# Fitting a Minibinder to an ASCH Domain

How does a small protein cover a surface where charged and oily groups lie side by side? Charges give up water reluctantly unless offered a partner, while nonpolar groups need a close fit in shape. That was the problem posed by our target, an ASCH domain-containing protein from Bacteria candidate phyla.

Here is the target: MIHELKLQPAPFNAITAGTKGIECRLYDEKRQQIQLGDTLIFKRNPELEQTISAEVIGLLRYPTFSALFADFSPQMFGGESVEALEKLIYSFYSKEDEAKFGVLGIRIRLVD

And here is the starting minibinder, 89 residues long: NLPRDRETLRKLADRILDLGDRIAEKAGPGDENAMFAGDAAFESREALKRGASAAEIKRLVRFVRESVKFAERDLKQAERDYARRLANQ

A model of the two together, with the target as the first chain:
Amino acid sequence: MIHELKLQPAPFNAITAGTKGIECRLYDEKRQQIQLGDTLIFKRNPELEQTISAEVIGLLRYPTFSALFADFSPQMFGGESVEALEKLIYSFYSKEDEAKFGVLGIRIRLVD
Amino acid sequence: NLPRDRETLRKLADRILDLGDRIAEKAGPGDENAMFAGDAAFESREALKRGASAAEIKRLVRFVRESVKFAERDLKQAERDYARRLANQ
Repeated sequence: MIHELKLQPAPFNAITAGTKGIECRLYDEKRQQIQLGDTLIFKRNPELEQTISAEVIGLLRYPTFSALFADFSPQMFGGESVEALEKLIYSFYSKEDEAKFGVLGIRIRLVD
Repeated sequence: NLPRDRETLRKLADRILDLGDRIAEKAGPGDENAMFAGDAAFESREALKRGASAAEIKRLVRFVRESVKFAERDLKQAERDYARRLANQ
């Protein structure tokens, strides 16, 4: 199955560079459909003209973003530090939604 | 000039944050377009806080100005989708 996801330039570039190996999202209804071996097509905001294809090689369920960020280096998420990652993610996700849905870490491998 | 560009970026950041909140209201907190808008607002505000260079501020002004155009389109689509869902209830 193919899933399209949008990324800001910095995390998009980090995937291209091979340093970002995990994408994280709320485990909402749409993310619950992602399965191992599925294809993710990342589109670069805002023009959505540049794309990267990746294979889902892991699905990591966490109760919070903070717990996920604690288990890996920040560079794996495309960030500089856990603090920076937390400031970003909680600037637009509420703790209420995080508790309601939970968090999904999606491990990826670039496809040629 | 830098002071004018910083004021422009501040206004754009406020605008795109508002658009993102409104998209999330209609499409949900996990919506890709709402996240894009929130992310752009966050990046802009952090650059302003740390006193980013004139070149970085100009780049962000161009980036966020374009992002606002896309977010406005995205909001209209979210509103249409929401109205369609209500009509089908």

Every structure and outcome here was computed by a prediction model, with nothing measured in an assay. Each round altered the best design so far, which I'll call the template, and was judged against it.

## The loop between helices 1 and 2

Round 1 made the change G30->A in the binder's loop, where the glycine backbone formed a hydrogen bond with target R31. The variant ranked lower, and the model could not place it confidently on the target. Glycine can adopt backbone angles that other residues find costly, so perhaps even a methyl group strained this turn.

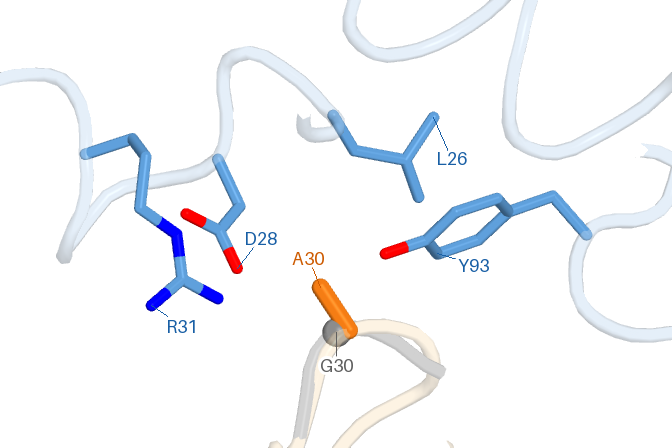
G30->A is shown near target L26, D28, R31 and Y93, with the old residue gray, the new one orange and the target's residues blue. Throughout, dashed lines are the polar contacts of just the one model drawn; only those that persist from model to model count as bonds in the text.

Round 2 moved next door, with P29->R. The proline rested against target L26 and D97. Predicted affinity fell, and no reliable binding pose emerged. You might have expected arginine to pair with D97, but the proline's compact, stiff ring may have mattered more.

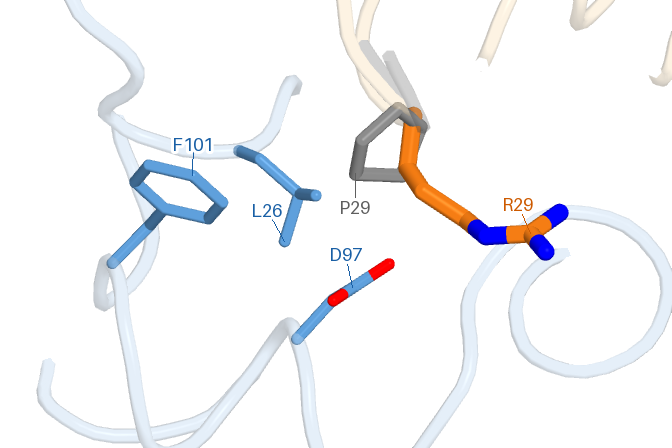
P29->R is shown beside target L26, D97 and F101.

Round 3 combined G30->Q with G38->F in helix 2. The first glycine made that backbone bond to target R31, and the second only grazed target F92. The pair was computed to be unfavorable, leaving the binder's position uncertain. Both changes added bulk where there had been no side chain, and I can't separate their effects.

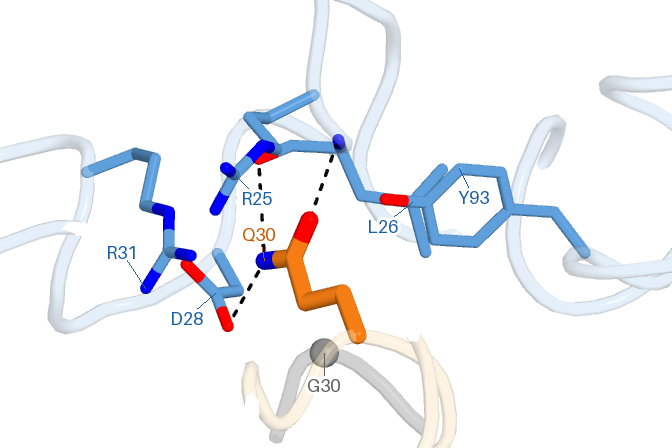
G30->Q is shown with target R25, L26, D28, R31 and Y93.

## The faces of helices 2 and 3

Round 4 tried F63->E in helix 3, where the ring lay against target P9 and P46. This design was inferior by the score and gave no trustworthy complex. Aromatic rings pack well on prolines, and a carboxylate probably made a poor substitute.

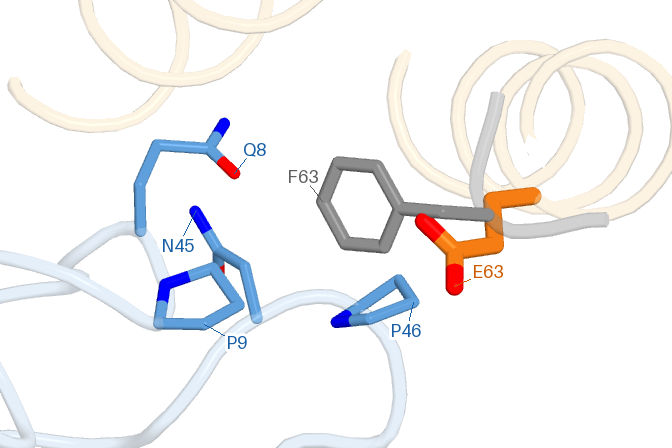
F63->E is shown near target Q8, P9, N45 and P46.

Round 5 brought E32->Q in helix 2. The glutamate touched target L5 and K6, hydrogen-bonded to the K6 backbone, and formed salt bridges with target R25 and R31. Predicted affinity decreased, with no dependable pose to inspect. Glutamine has nearly the same shape but is neutral, which suggested that the charge mattered.

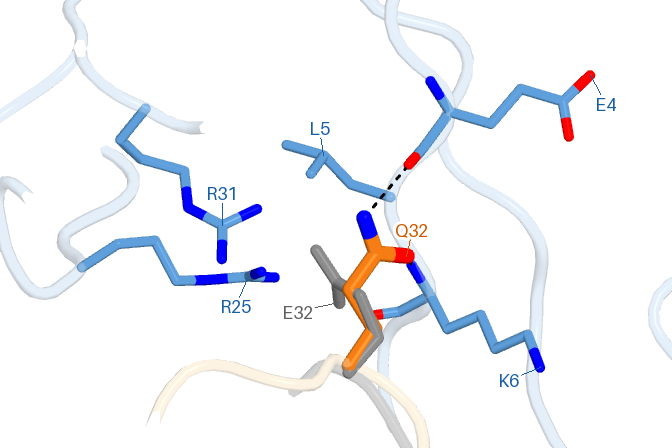
E32->Q is shown among target E4, L5, K6, R25 and R31.

Round 6, still on the starting design, was F36->V. The phenylalanine sat against target Q8, N45 and P46. Predicted affinity rose sharply, and this variant became the template.

The valine contacted target K6 and N45. Elsewhere, binder D39 reached target F92, binder F63 reached target Q8, and binder E46 formed a salt bridge with target K87, although binder M35 lost touch with target Y93. My reading is that the ring had been too large for this spot, and a smaller side chain let the helices settle.

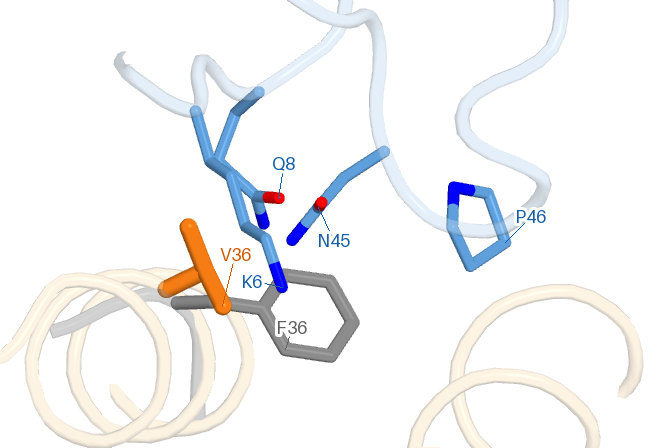
F36->V is shown with target K6, Q8, N45 and P46.

## The loop and neighboring helix 1

Round 7 made P29->M, replacing the loop proline that lay on target L26 and D97. The variant ranked far lower, and the model found no convincing placement for it. Methionine is nonpolar, so arginine's charge could hardly explain both results at this position. More likely, the loop depended on proline's shape and its restraint of the backbone.

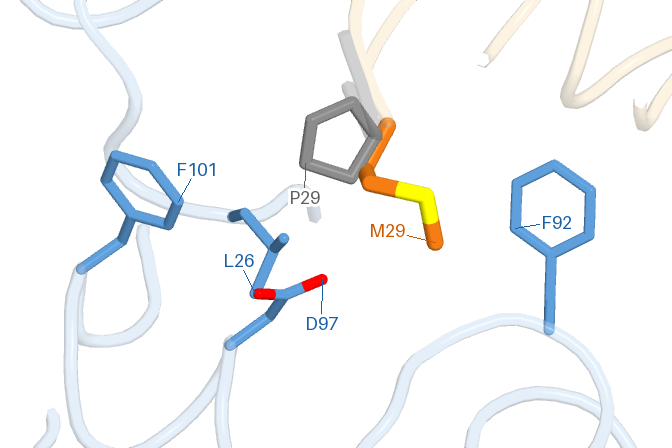
P29->M is shown near target L26, F92, D97 and F101.

Round 8 introduced A24->K in helix 1, where the alanine had no consistent contact with the target. The change was computed to be favorable and was kept. The lysine hydrogen-bonded to the backbone of target F92, and binder P29 now also touched target F101. The long side chain apparently spanned a gap that alanine could not.

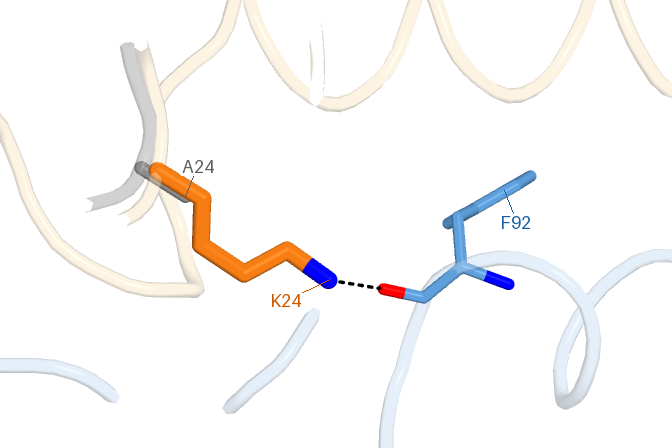
A24->K is shown beside target F92.

## Along helix 2

Round 9 repeated E32->Q, on a template now carrying V36 and K24. The glutamate still engaged target L5 and K6 and paired with target R25 and R31. Predicted affinity fell steeply, and the pose was unresolved. The contacts gained elsewhere seemed unable to make up for the missing charge.

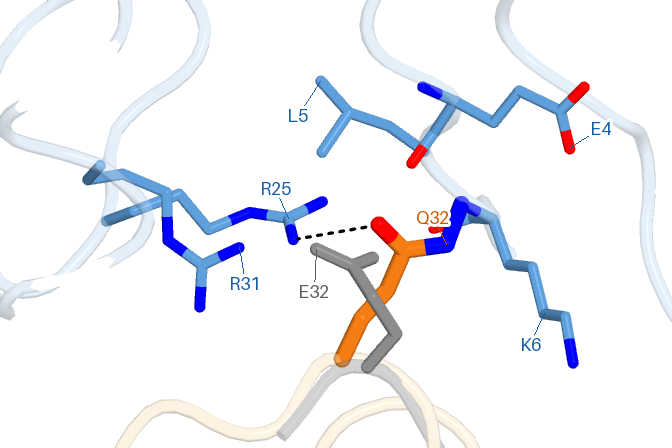
E32->Q is shown on this template with target E4, L5, K6, R25 and R31.

Round 10 went farther along the helix, with F42->S. This ring lay across K87, L88 and S91 on a target helix. The result was far inferior by the score, with no credible docked arrangement. Small, polar serine presumably left the leucine and the lysine's hydrocarbon stem uncovered.

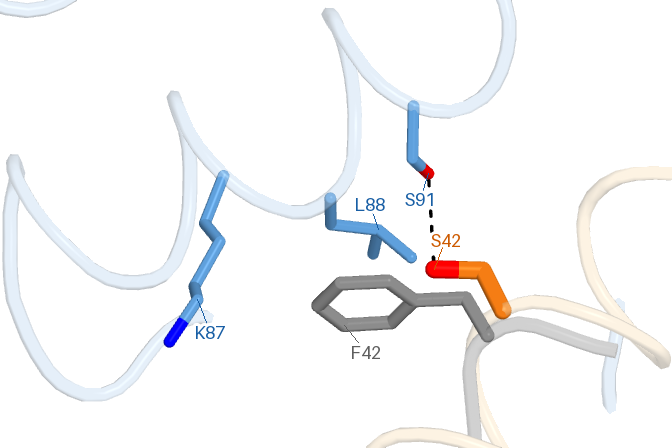
F42->S is shown against target K87, L88 and S91.

Round 11 tried F42->V, putting a nonpolar residue in place of that same ring on target K87, L88 and S91. It was computed to be strongly unfavorable, and the binder again had no clear placement. Being hydrophobic was apparently not enough, and the patch probably needed phenylalanine's reach and breadth. Notice that the same substitution had opposite effects at binder positions 36 and 42.

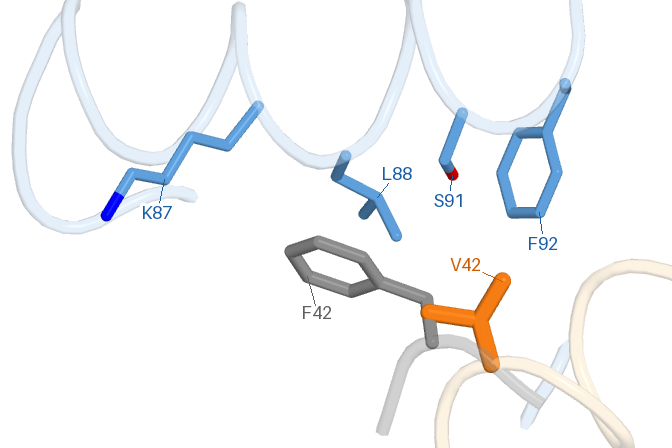
F42->V is shown with target K87, L88, S91 and F92.

Round 12 made E32->H, replacing the glutamate that linked the target's K6 backbone with its R25 and R31. Predicted affinity decreased greatly, and the model offered no reliable contacts. Histidine is bulky and mostly neutral, so it likely could not satisfy the arginines.

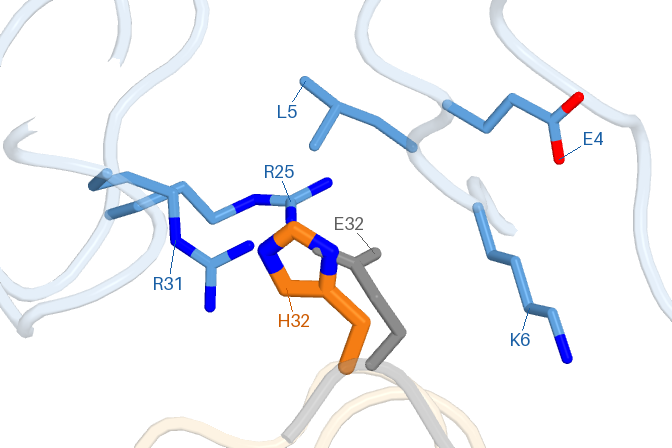
E32->H is laid onto the template's pose, near target E4, L5, K6, R25 and R31.

## Around the target's K6

Round 13 turned to helix 3 with F70->K, where the phenylalanine touched P46 and E47 in a target loop. The variant ranked higher and became the template. The lysine hydrogen-bonded to target N45 and lay along N45, P46 and L48. It also came close to the like charge of target K6. Plausibly, the packing of its carbon chain and the bond at its tip outweighed that repulsion.

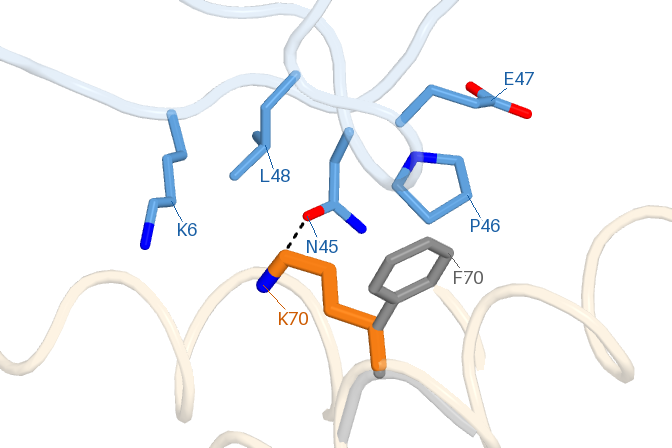
F70->K is shown with target K6, N45, P46, E47 and L48.

Round 14 was E32->V, at the glutamate lying against target L5 and K6 and bridging to target R25 and R31. This design ranked far lower, with no pose the model could settle on. Valine can form neither salt bridges nor side-chain hydrogen bonds, which probably left this polar site without a partner.

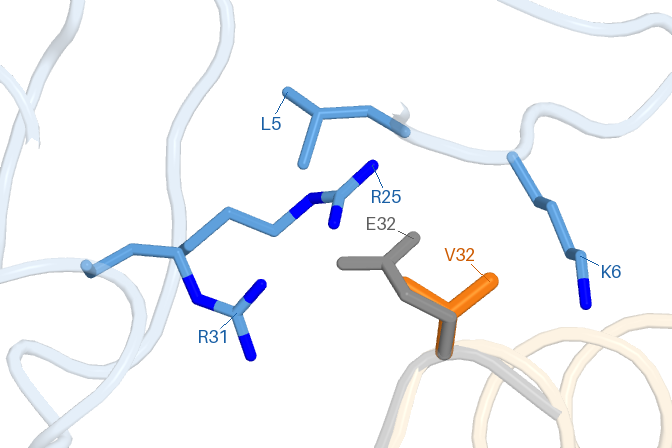
E32->V is overlaid on the template's pose, beside target L5, K6, R25 and R31.

Round 15 tried E32->D, shortening the side chain that held target L5, K6, R25 and R31. Predicted affinity increased, and the aspartate was carried forward. It preserved the glutamate's contacts, including the backbone hydrogen bond, and added a salt bridge with target K30.

Binder N33 and K70 now packed against target K6, and the charges of K70 and K6 were no longer close. Binder V36 also touched target Q8. Of the replacements at position 32, only this one kept the negative charge, and its shorter reach may have seated that charge better among the basic residues.

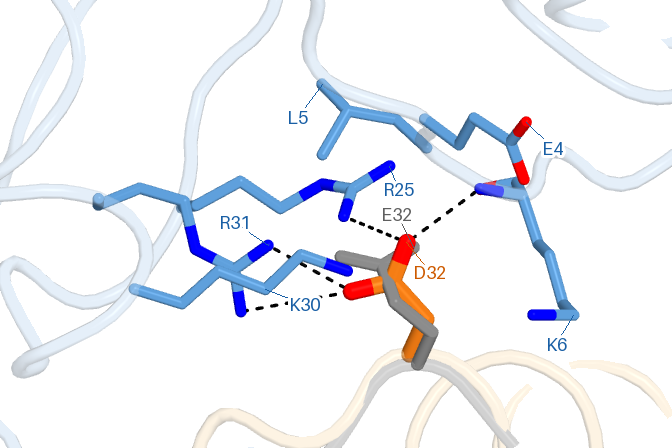
E32->D is shown among target E4, L5, K6, R25, K30 and R31.

## Between the target's Q8 and F92

Round 16 paired L17->K in helix 1 with D39->H in helix 2. The leucine had no lasting contact with the target, while the aspartate touched target Q8 and F92. The pair was superior by the score, and both changes stayed.

The histidine kept those neighbors and extended to target P11 and L88, whereas the lysine merely brushed target S91. Binder E43 gained a hydrogen bond to target Q8, and binder F63 picked up contact with that residue too. In exchange, binder M35, V36 and K70 lost their packing against target R25, Q8 and K6, respectively. A ring may have suited this partly nonpolar surface better than a carboxylate, but neither change was tested alone, so the credit belongs to the pair.

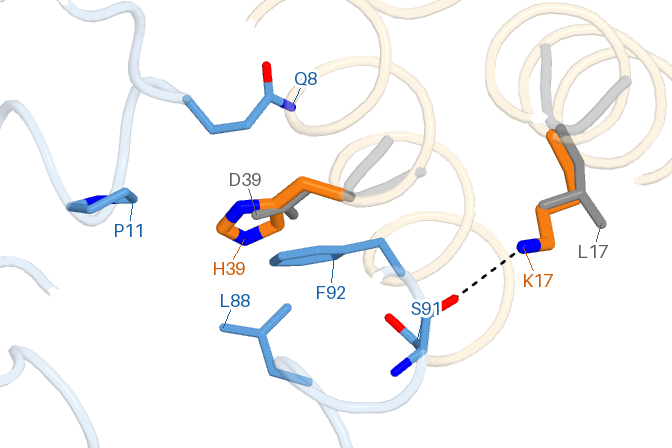
D39->H and L17->K are shown with target Q8, P11, L88, S91 and F92.

## The interface as a whole

The best design of the series carried L17->K, A24->K, E32->D, F36->V, D39->H and F70->K. It ranked far higher than the start, and its interface was predicted with confidence.

Here is its sequence: NLPRDRETLRKLADRIKDLGDRIKEKAGPGDDNAMVAGHAAFESREALKRGASAAEIKRLVRFVRESVKKAERDLKQAERDYARRLANQ

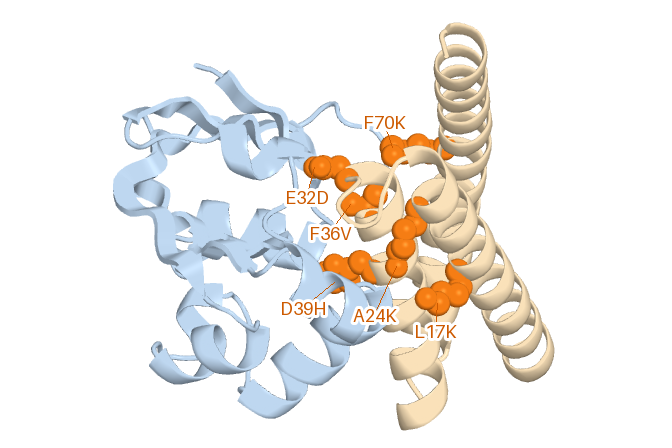
The whole final complex is shown with the target pale blue, the binder pale orange and the side chains that differ from the start as orange spheres.

So what does this target want from a binder? The predictions favored a negative charge at binder position 32, facing target R25, K30 and R31, with aspartate ahead of glutamate. Just before it, they favored keeping the loop's P29 and G30.

They also favored matching size to each patch: phenylalanine at binder position 42 against the target helix bearing L88, phenylalanine at 63 against the target's prolines, and a compact valine at 36. Lysines suited binder positions 24 and 70, where they reached hydrogen-bonding partners. Histidine at 39 was favored together with lysine at 17, though their separate contributions remained unknown.

The predictions argued against removing the charge at binder position 32, replacing the loop's proline or glycine, shrinking the side chain at 42, putting an acid at 63, or keeping a large ring at 36.